# Nanobody mutations at the surface of a polyketide cyclase

The target is a polyketide cyclase from Desulfosarcina.

Target sequence: MTPFKAERVVRTYTMTVCAPPADVFPLLCPVREYEWIEPWSCDMIFSAGGMAENNAVFKTHFPAQGGQETWIVCRYEKDRAIEFIRLVPDLKVNRLDLSLTAQGGGTVLTWTHTYTGLSEPGNQWIRALTDEAFRSEKAALERMLDHYLKTGTMLKMADLDLETDPYAR

Starting nanobody, numbered sequentially along the chain: QVQLQESGGGLVQAGGSLRLSCAASGYPVQDAINGWYRQAPGKEREFVAAILPFLFTFYADSVKGRFTISRDNAKNTVYLQMNSLKPEDTAVYYCAAIKLADDRKGYWGQGTQVTVSS

Predicted structure:
């Protein structure tokens, strides 16, 4: 029998938004993501302050992730960085590192995901996560965040205006 | 070379169900945002549902709880399951693909008619 060998993939996405880190960082929170990520839902398990904080624990259930995820905030540096461990038992670990750097009155926000398979199905999930798929999903998040920072309102998918539609010639 | 072909439209009585299919070619459906839009006569096109590669599905408020978007990566096909149909759901339904990482270029199918009778 071949011993299990975990696979690992690192994916990184960098966005630039027109607001300083003090305005961006609070939105990187499971309670605040209800304000700018339309389908967001979570179950807060523990947070002394009721929001993101070091050692906060919450759960999400997004079927495309392969199961329920437990999130642990493992690094919290106000306005500079927040890091989560996201676990789906017996499937995969996703270490999510969000770092913020001030730039010209705005923020450079970098999302780094380190995915590690915990089983052969987890390795298969990781192989299916192509760079194109990853970048497509992060580009949607960038648009949602930038819209919220500019308008104070959620970008709903219904409001997306596409350049190419069936009426264009 | 991206092509999207819808099927599964038709006439159905109110309260009924239909499943729309969108067969995609020229890209893997799991690599893009795939969605459904609709246009009723005399109205602007409106968003119905979208599925992102790995995390989120989105629905218009008017269809939440009744419609479900899904994807079969092996068949490179996106689906829209429509339950509890109402006459207001009558429209041409368009499949769309959005590659936001590639300057938000959108691709559209030709549409399939859904007609819901009272």
């Amino acid at each position: 029998m071949t011993p299990f060998k975990a696979e690992r993939v690192v994916r990184t996405y960098t966005m630039t938004v027109c607001a300083p880190p003090a305005d961006v960082f609070p939105l990187l929170c499971p309670v605040r993501e209800y304000e700018w990520i339309e389908p967001w839902s979570c179950d807060m398990i523990f947070s002394a302050g009721g929001m993101a904080e070091n050692n906060a624990v919450f759960k999400t259930h997004f079927p495309a992730q392969g199961g329920q995820e437990t999130w642990i905030v493992c690094r919290y540096e106000k306005d500079r960085a927040i890091e989560f461990i996201r676990l789906v038992p017996d499937l995969k670990v996703n270490r999510l590192d969000l770092s913020l750097t001030a730039q010209g009155g705005g923020t450079v926000l970098t999302w780094t995901h380190t995915y590690t398979g915990l089983s052969e199905p987890g390795n298969q999930w990781i192989r299916a996560l192509t760079d194109e798929a990853f970048r497509s999903e992060k580009a949607a998040l960038e648009r949602m965040l930038d819209h919220y920072l500019k308008t104070g309102t959620m970008l709903k998918m219904a409001d997306l205006d596409l350049e190419t539609d069936p009426y264009a010639r | 070379q991206v092509q999207l072909q819808e099927s599964g439209g038709g006439l159905v009585q109110a309260g009924g169900s239909l499943r729309l299919s969108c067969a995609a070619s020229g890209y893997p459906v799991q690599d893009a945002i795939n969605g459904w839009y609709r246009q009723a006569p005399g109205k602007e096109r409106e968003f119905v549902a979208a599925i992102l590669p790995f995390l989120f599905t989105f629905y218009a408020d008017s269809v939440k709880g009744r419609f479900t978007i899904s994807r079969d990566n092996a068949k490179n096909t996106v689906y829209l399951q429509m339950n509890s149909l109402k006459p207001e759901d009558t429209a041409v339904y368009y499949c769309a693909a959005i590659k936001l990482a590639d300057d938000r270029k959108g691709y559209w199918g030709q549409g399939t008619q859904v007609t819901v009778s009272s």

All structures and changes in binding described here are computational predictions, not experimental observations.

## CDR2 and its surroundings

The first step takes the starting nanobody as its template and mutates phenylalanine 54 to tryptophan, phenylalanine 56 to leucine and glycine 106 to glutamate. The combination is predicted to be strongly deleterious. In the template, Phe54 lies against the target's Trp125, Leu129 and Ala133, Phe56 against its Ile37, Pro39, Phe62 and Leu141, and Gly106 grazes its Thr164. The mutant cannot be placed reliably on the target, so its contacts offer no explanation.

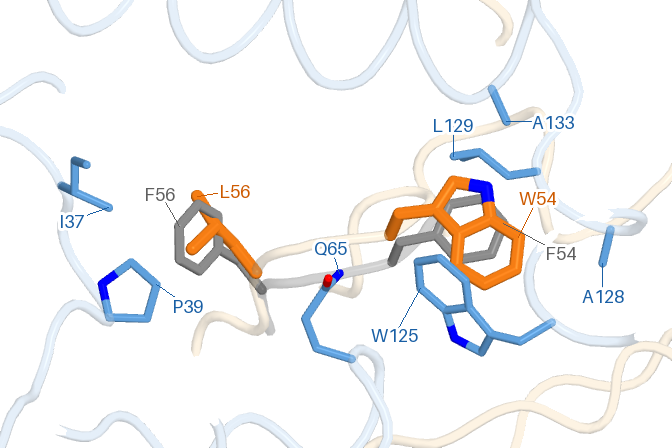
Phenylalanine 54 to tryptophan and phenylalanine 56 to leucine, with old side chains in gray, new ones in orange and target residues, including Ile37, Pro39 and Trp125, in blue. In every panel, a dashed line is a polar contact in that particular model; the discussion ignores those that don't recur across predictions.

Made alone, phenylalanine 56 to leucine is predicted to be deleterious. Leucine still touches the target's Ile37, Pro39 and Phe62 and keeps the backbone hydrogen bond to Glu137, but no longer reaches Leu141. The smaller side chain probably fills this hydrophobic site less completely.

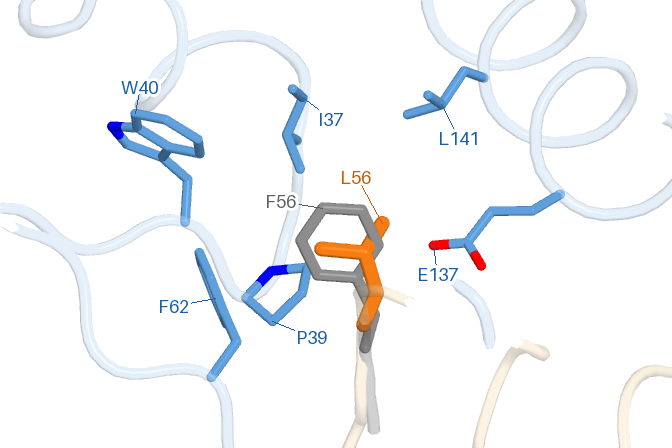
Phenylalanine 56 to leucine, among the target's Ile37, Pro39, Phe62 and Leu141.

The next step combines phenylalanine 56 to glutamine, phenylalanine 58 to glutamine and aspartate 102 to glutamate, with a strongly deleterious predicted effect. Gln56 retains only the target's Pro39. Gln58 hydrogen-bonds to the backbone of target Glu38 but gives up the ring's contacts with Pro39, Met144 and Met157. Binder position 102 makes no lasting contact in either form, so lost hydrophobic packing is the likely cause.

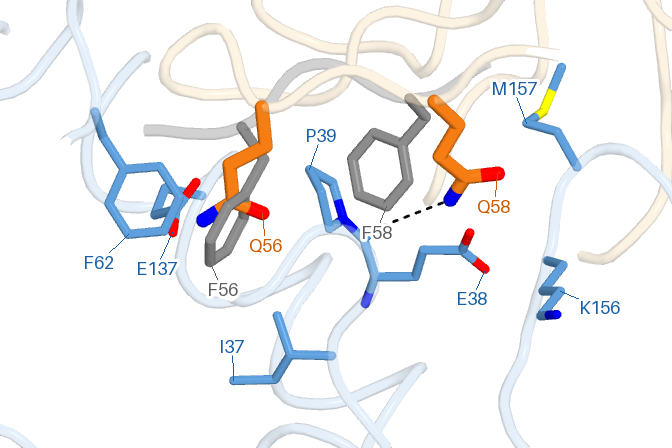
Phenylalanines 56 and 58 to glutamine, with the target's Glu38, Pro39, Phe62 and Met157.

Together, leucine 52 to valine, leucine 55 to isoleucine and tyrosine 59 to histidine are predicted to be neutral, and the template is kept. Binder position 52 still rests on target Glu137, and position 59 still only brushes target Glu38. Ile55 trades packing against the target's Phe62 for Glu137 and Leu141, and its backbone bonds to Gln65. These gains may offset the loss of the backbone hydrogen bonds from binder residues 54 to 56 to Glu137.

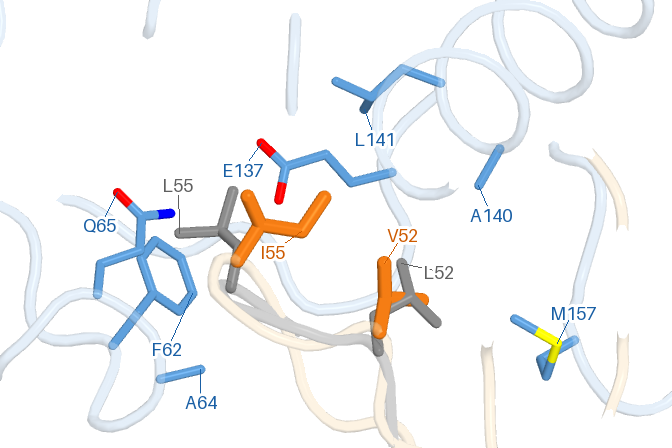
Leucine 55 to isoleucine and leucine 52 to valine, near the target's Gln65, Glu137 and Leu141.

Mutating glutamine 30 to leucine, phenylalanine 54 to tyrosine and phenylalanine 58 to tyrosine is predicted to be deleterious. Both tyrosines preserve the earlier packing, Tyr54 adds hydrogen bonds to the target backbone at Ala128 and Leu129, and Leu30 meets target Ala128. The contacts do not explain the decline, although burying hydroxyl groups may carry a cost.

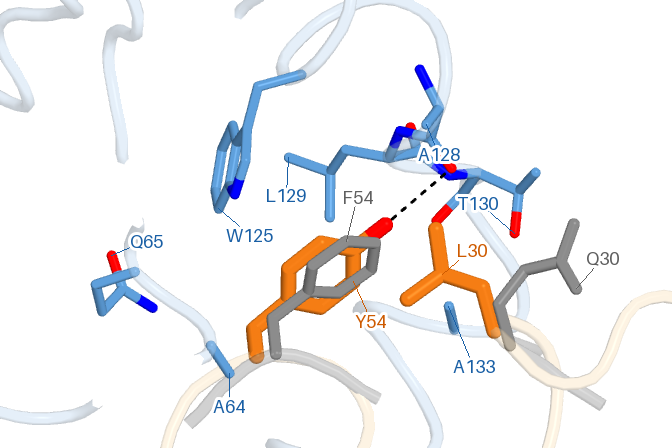
Phenylalanine 54 to tyrosine and glutamine 30 to leucine, beside the target's Trp125, Ala128 and Leu129.

For phenylalanine 54 to serine, phenylalanine 56 to tryptophan and leucine 100 to phenylalanine, the predicted effect is strongly deleterious. Ser54 hydrogen-bonds to the target's Glu137 but abandons Trp125, Leu129 and Ala133. Trp56 loses target Leu141 and the backbone bond to Glu137, while Phe100 keeps target Ala139 but not Ala140. Nonpolar contact shrinks at all three sites, and no single mutation can be blamed.

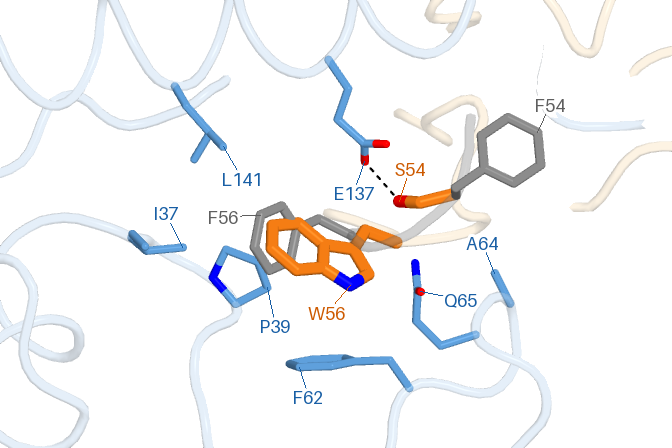
Phenylalanine 56 to tryptophan and phenylalanine 54 to serine, with the target's Pro39, Phe62 and Glu137.

A step joining proline 53 to leucine, leucine 55 to glycine and phenylalanine 56 to leucine is also predicted to be strongly deleterious. The template's Pro53 sits against target Ala133 and Glu137, and its Leu55 against target Phe62 and Gln65. No dependable binding mode emerges for the mutant. Removing a proline while adding a glycine may loosen the loop.

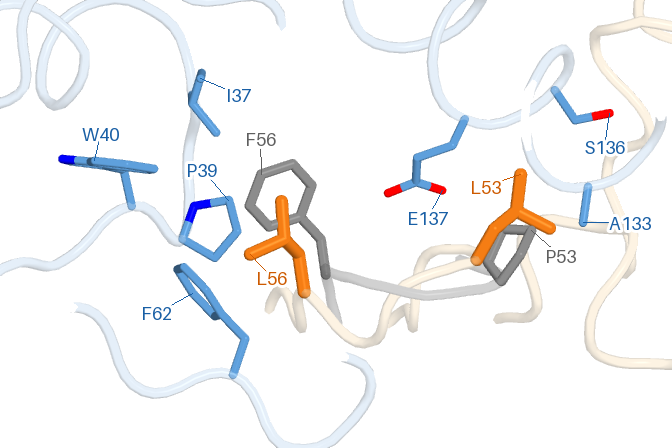
Phenylalanine 56 to leucine and proline 53 to leucine, with the target's Pro39, Phe62, Ala133 and Glu137.

## The target helix around Glu137

In CDR1, aspartate 31 to valine is predicted to be neutral and is not retained. Valine loses the hydrogen bond to the target's Thr130, keeps the contact with Glu132 and the backbone bond to Ser136, and adds packing against Ala133. The polar and nonpolar contacts appear roughly interchangeable here.

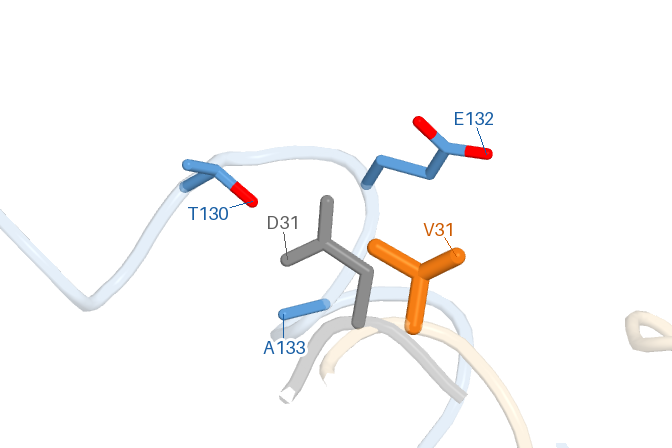
Aspartate 31 to valine, beside the target's Thr130, Glu132 and Ala133.

Phenylalanine 54 to leucine is predicted to be beneficial, and the mutant becomes the template. Leu54 preserves the backbone bonds to the target's Gln65 and Glu137 and the packing against Trp125 and Leu129, while exchanging Ala133 for contacts with Phe134 and Glu137. The binder's Gly106 also gains a backbone bond to target Thr164. A branched aliphatic side chain may fit against this helix better than a flat ring.

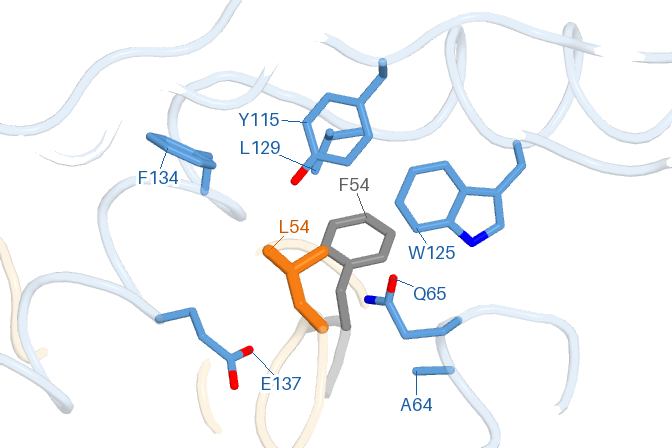
Phenylalanine 54 to leucine, among the target's Trp125, Leu129, Phe134 and Glu137.

On this template, leucine 54 to methionine, phenylalanine 58 to glycine and isoleucine 98 to threonine are together predicted to be deleterious. Met54 keeps most of leucine's contacts but not target Trp125, and Thr98 still meets target Leu162. Gly58 only skims the target's Met157, where the ring also covered Glu38, Pro39 and Met144. That loss is a plausible cause, though it is not tested separately.

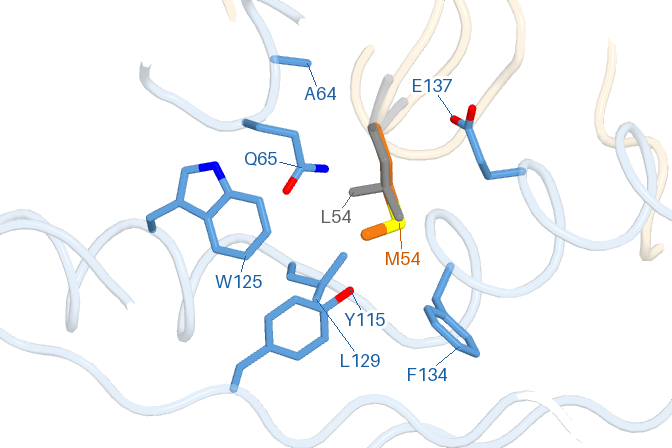
Leucine 54 to methionine, with the target's Trp125, Leu129, Phe134 and Glu137.

## The Arg86 site and the CDR3 contacts

The next step mutates leucine 55 to glutamate, lysine 105 to threonine and glycine 106 to alanine. It is predicted to be beneficial, and all three mutations join Leu54 in the template. Glu55 maintains the packing against the target's Phe62 and Gln65 and adds a salt bridge to Arg86, despite the nearby negative charge of Glu69. Ala106 touches target Leu162 in place of glycine's backbone bond to Thr164, while Thr105 has no stable partner.

Elsewhere, the binder's Asp103 pairs with target Arg143, and its Arg104 and Trp108 hydrogen-bond to the backbone of target Glu163. The gain may come from the new charge pair in CDR2, from better seating of CDR3, or from both.

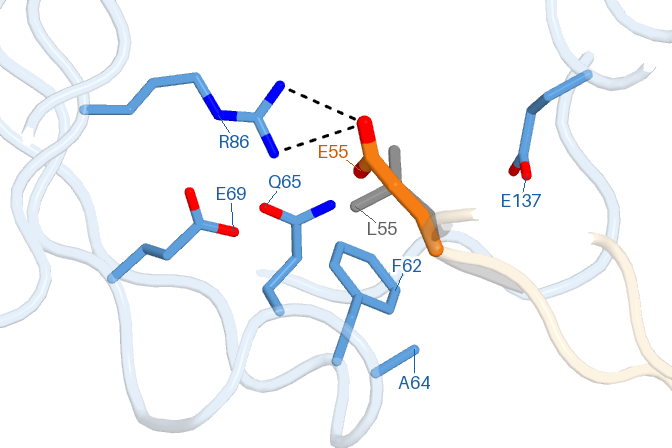
Leucine 55 to glutamate, with the target's Phe62, Gln65, Glu69 and Arg86.

Leucine 100 to aspartate has a deleterious predicted effect. In the template, leucine lies against the target's Ala140 and Leu160, whereas aspartate holds no persistent contact. A short, charged side chain presumably prefers water to this nonpolar patch.

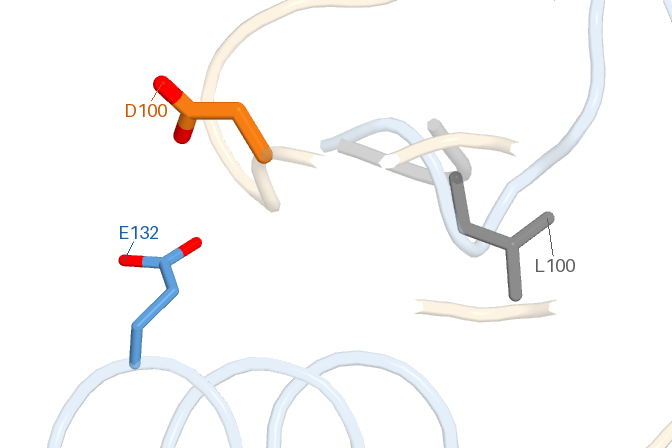
Leucine 100 to aspartate, with the old binder laid onto the new pose and the target's Glu132 drawn.

## CDR2 between Ala133 and Met144 of the target

Combining proline 53 to isoleucine, phenylalanine 56 to leucine and aspartate 103 to asparagine is predicted to be strongly deleterious. The step removes the proline facing target Ala133, the ring reaching target Leu141 and the charge paired with target Arg143. The modelled complex is too uncertain to show what replaces these contacts.

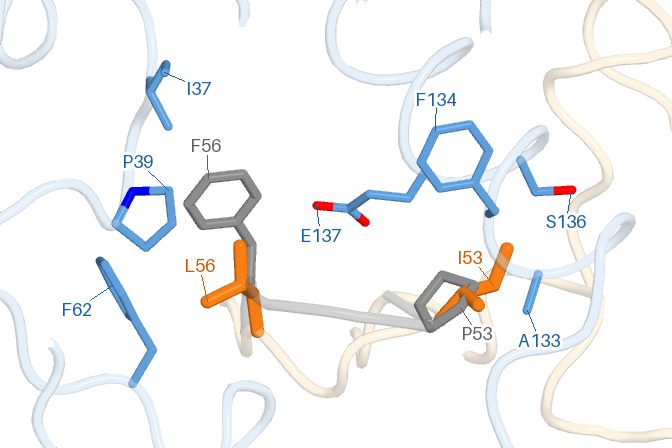
Phenylalanine 56 to leucine and proline 53 to isoleucine, near the target's Pro39, Phe62, Ala133 and Glu137.

By itself, proline 53 to lysine is predicted to be strongly deleterious. Again the nanobody finds no reliable placement. Every replacement of Pro53 shares this result, which suggests that the compact ring shapes the loop, or that larger side chains do not fit against the target's Ala133 and Glu137.

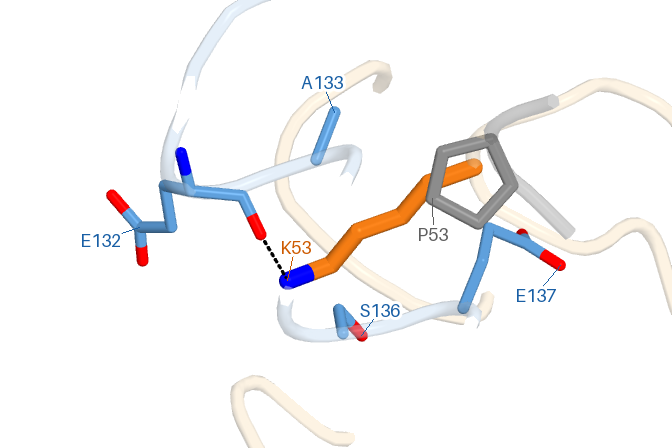
Proline 53 to lysine, beside the target's Glu132, Ala133, Ser136 and Glu137.

For leucine 52 to tryptophan, the prediction is neutral, and the template stands. Leucine touches only the target's Glu137, while tryptophan also reaches Ala140, Leu141, Met144 and Met157. However, the binder's Phe56 loses its backbone bond to target Glu137, and its Asp103 loses the salt bridge to target Arg143. The added packing and lost polar contacts may cancel.

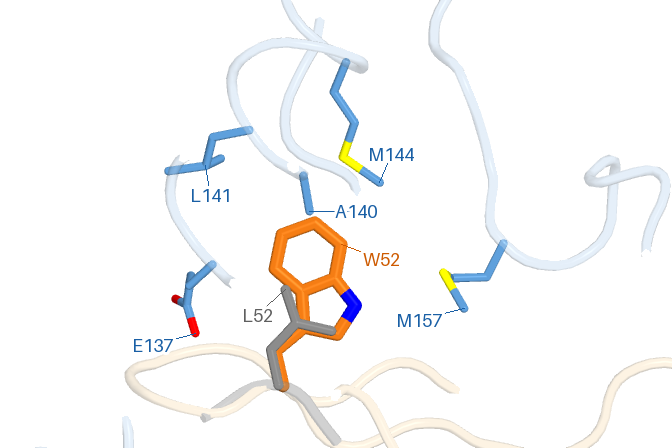
Leucine 52 to tryptophan, among the target's Glu137, Ala140, Leu141, Met144 and Met157.

Phenylalanine 56 to methionine is predicted to be deleterious. Methionine keeps the target's Pro39 and Leu141 and adds packing against Glu137 and Met144, but releases Ile37 and Phe62. Leucine lost the other side of this site, so phenylalanine's advantage probably lies in spanning both.

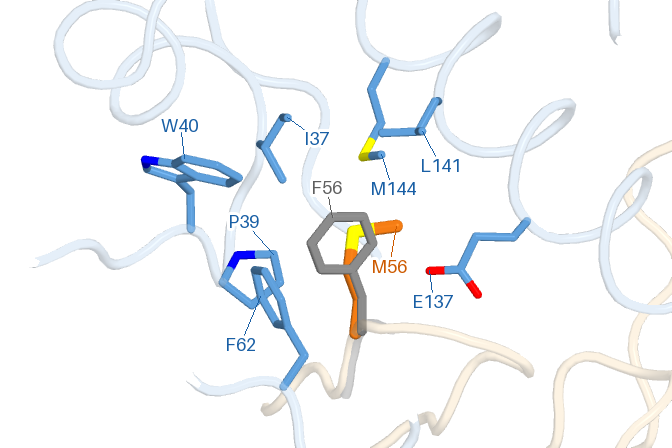
Phenylalanine 56 to methionine, with the target's Ile37, Pro39, Phe62, Leu141 and Met144.

## The interface as a whole

The best design carries phenylalanine 54 to leucine, leucine 55 to glutamate, lysine 105 to threonine and glycine 106 to alanine. Relative to the starting nanobody, the set is predicted to be strongly beneficial, and the interface is modelled with confidence.

Final sequence: QVQLQESGGGLVQAGGSLRLSCAASGYPVQDAINGWYRQAPGKEREFVAAILPLEFTFYADSVKGRFTISRDNAKNTVYLQMNSLKPEDTAVYYCAAIKLADDRTAYWGQGTQVTVSS

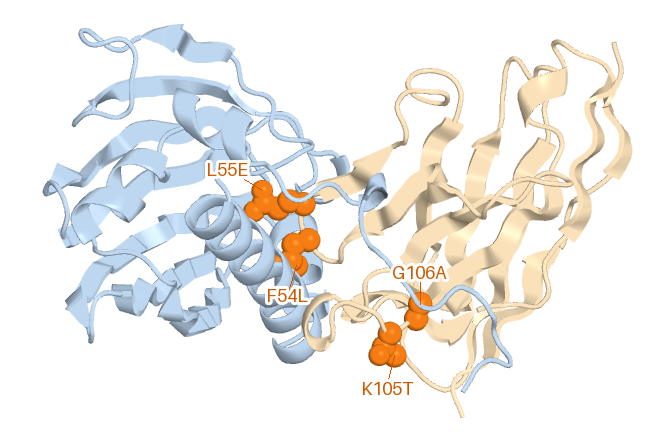
The final complex, with the target in pale blue, the binder in pale orange and side chains that differ from the start as orange spheres.

The predictions favor a binder whose CDR2 backbone hydrogen-bonds to the target's Glu137 and Gln65, with proline at 53, leucine at 54 and phenylalanine at 56 covering the surrounding surface. They also favor phenylalanine at 58, glutamate at 55 facing target Arg86, and alanine at 106, although these preferences rest on combined mutations. In CDR3, Leu100 supplies nonpolar packing and Asp103 pairs with target Arg143. The binder's Tyr37, Ile98, Ala106 and Trp108 gather around target Leu162.

Binder positions 31 and 52 tolerate the substitutions tried without predicted gain. The predictions disfavor replacing Pro53 or Phe56, placing aspartate at 100 and, less certainly, stripping the hydrophobic side chains from 54 or 58.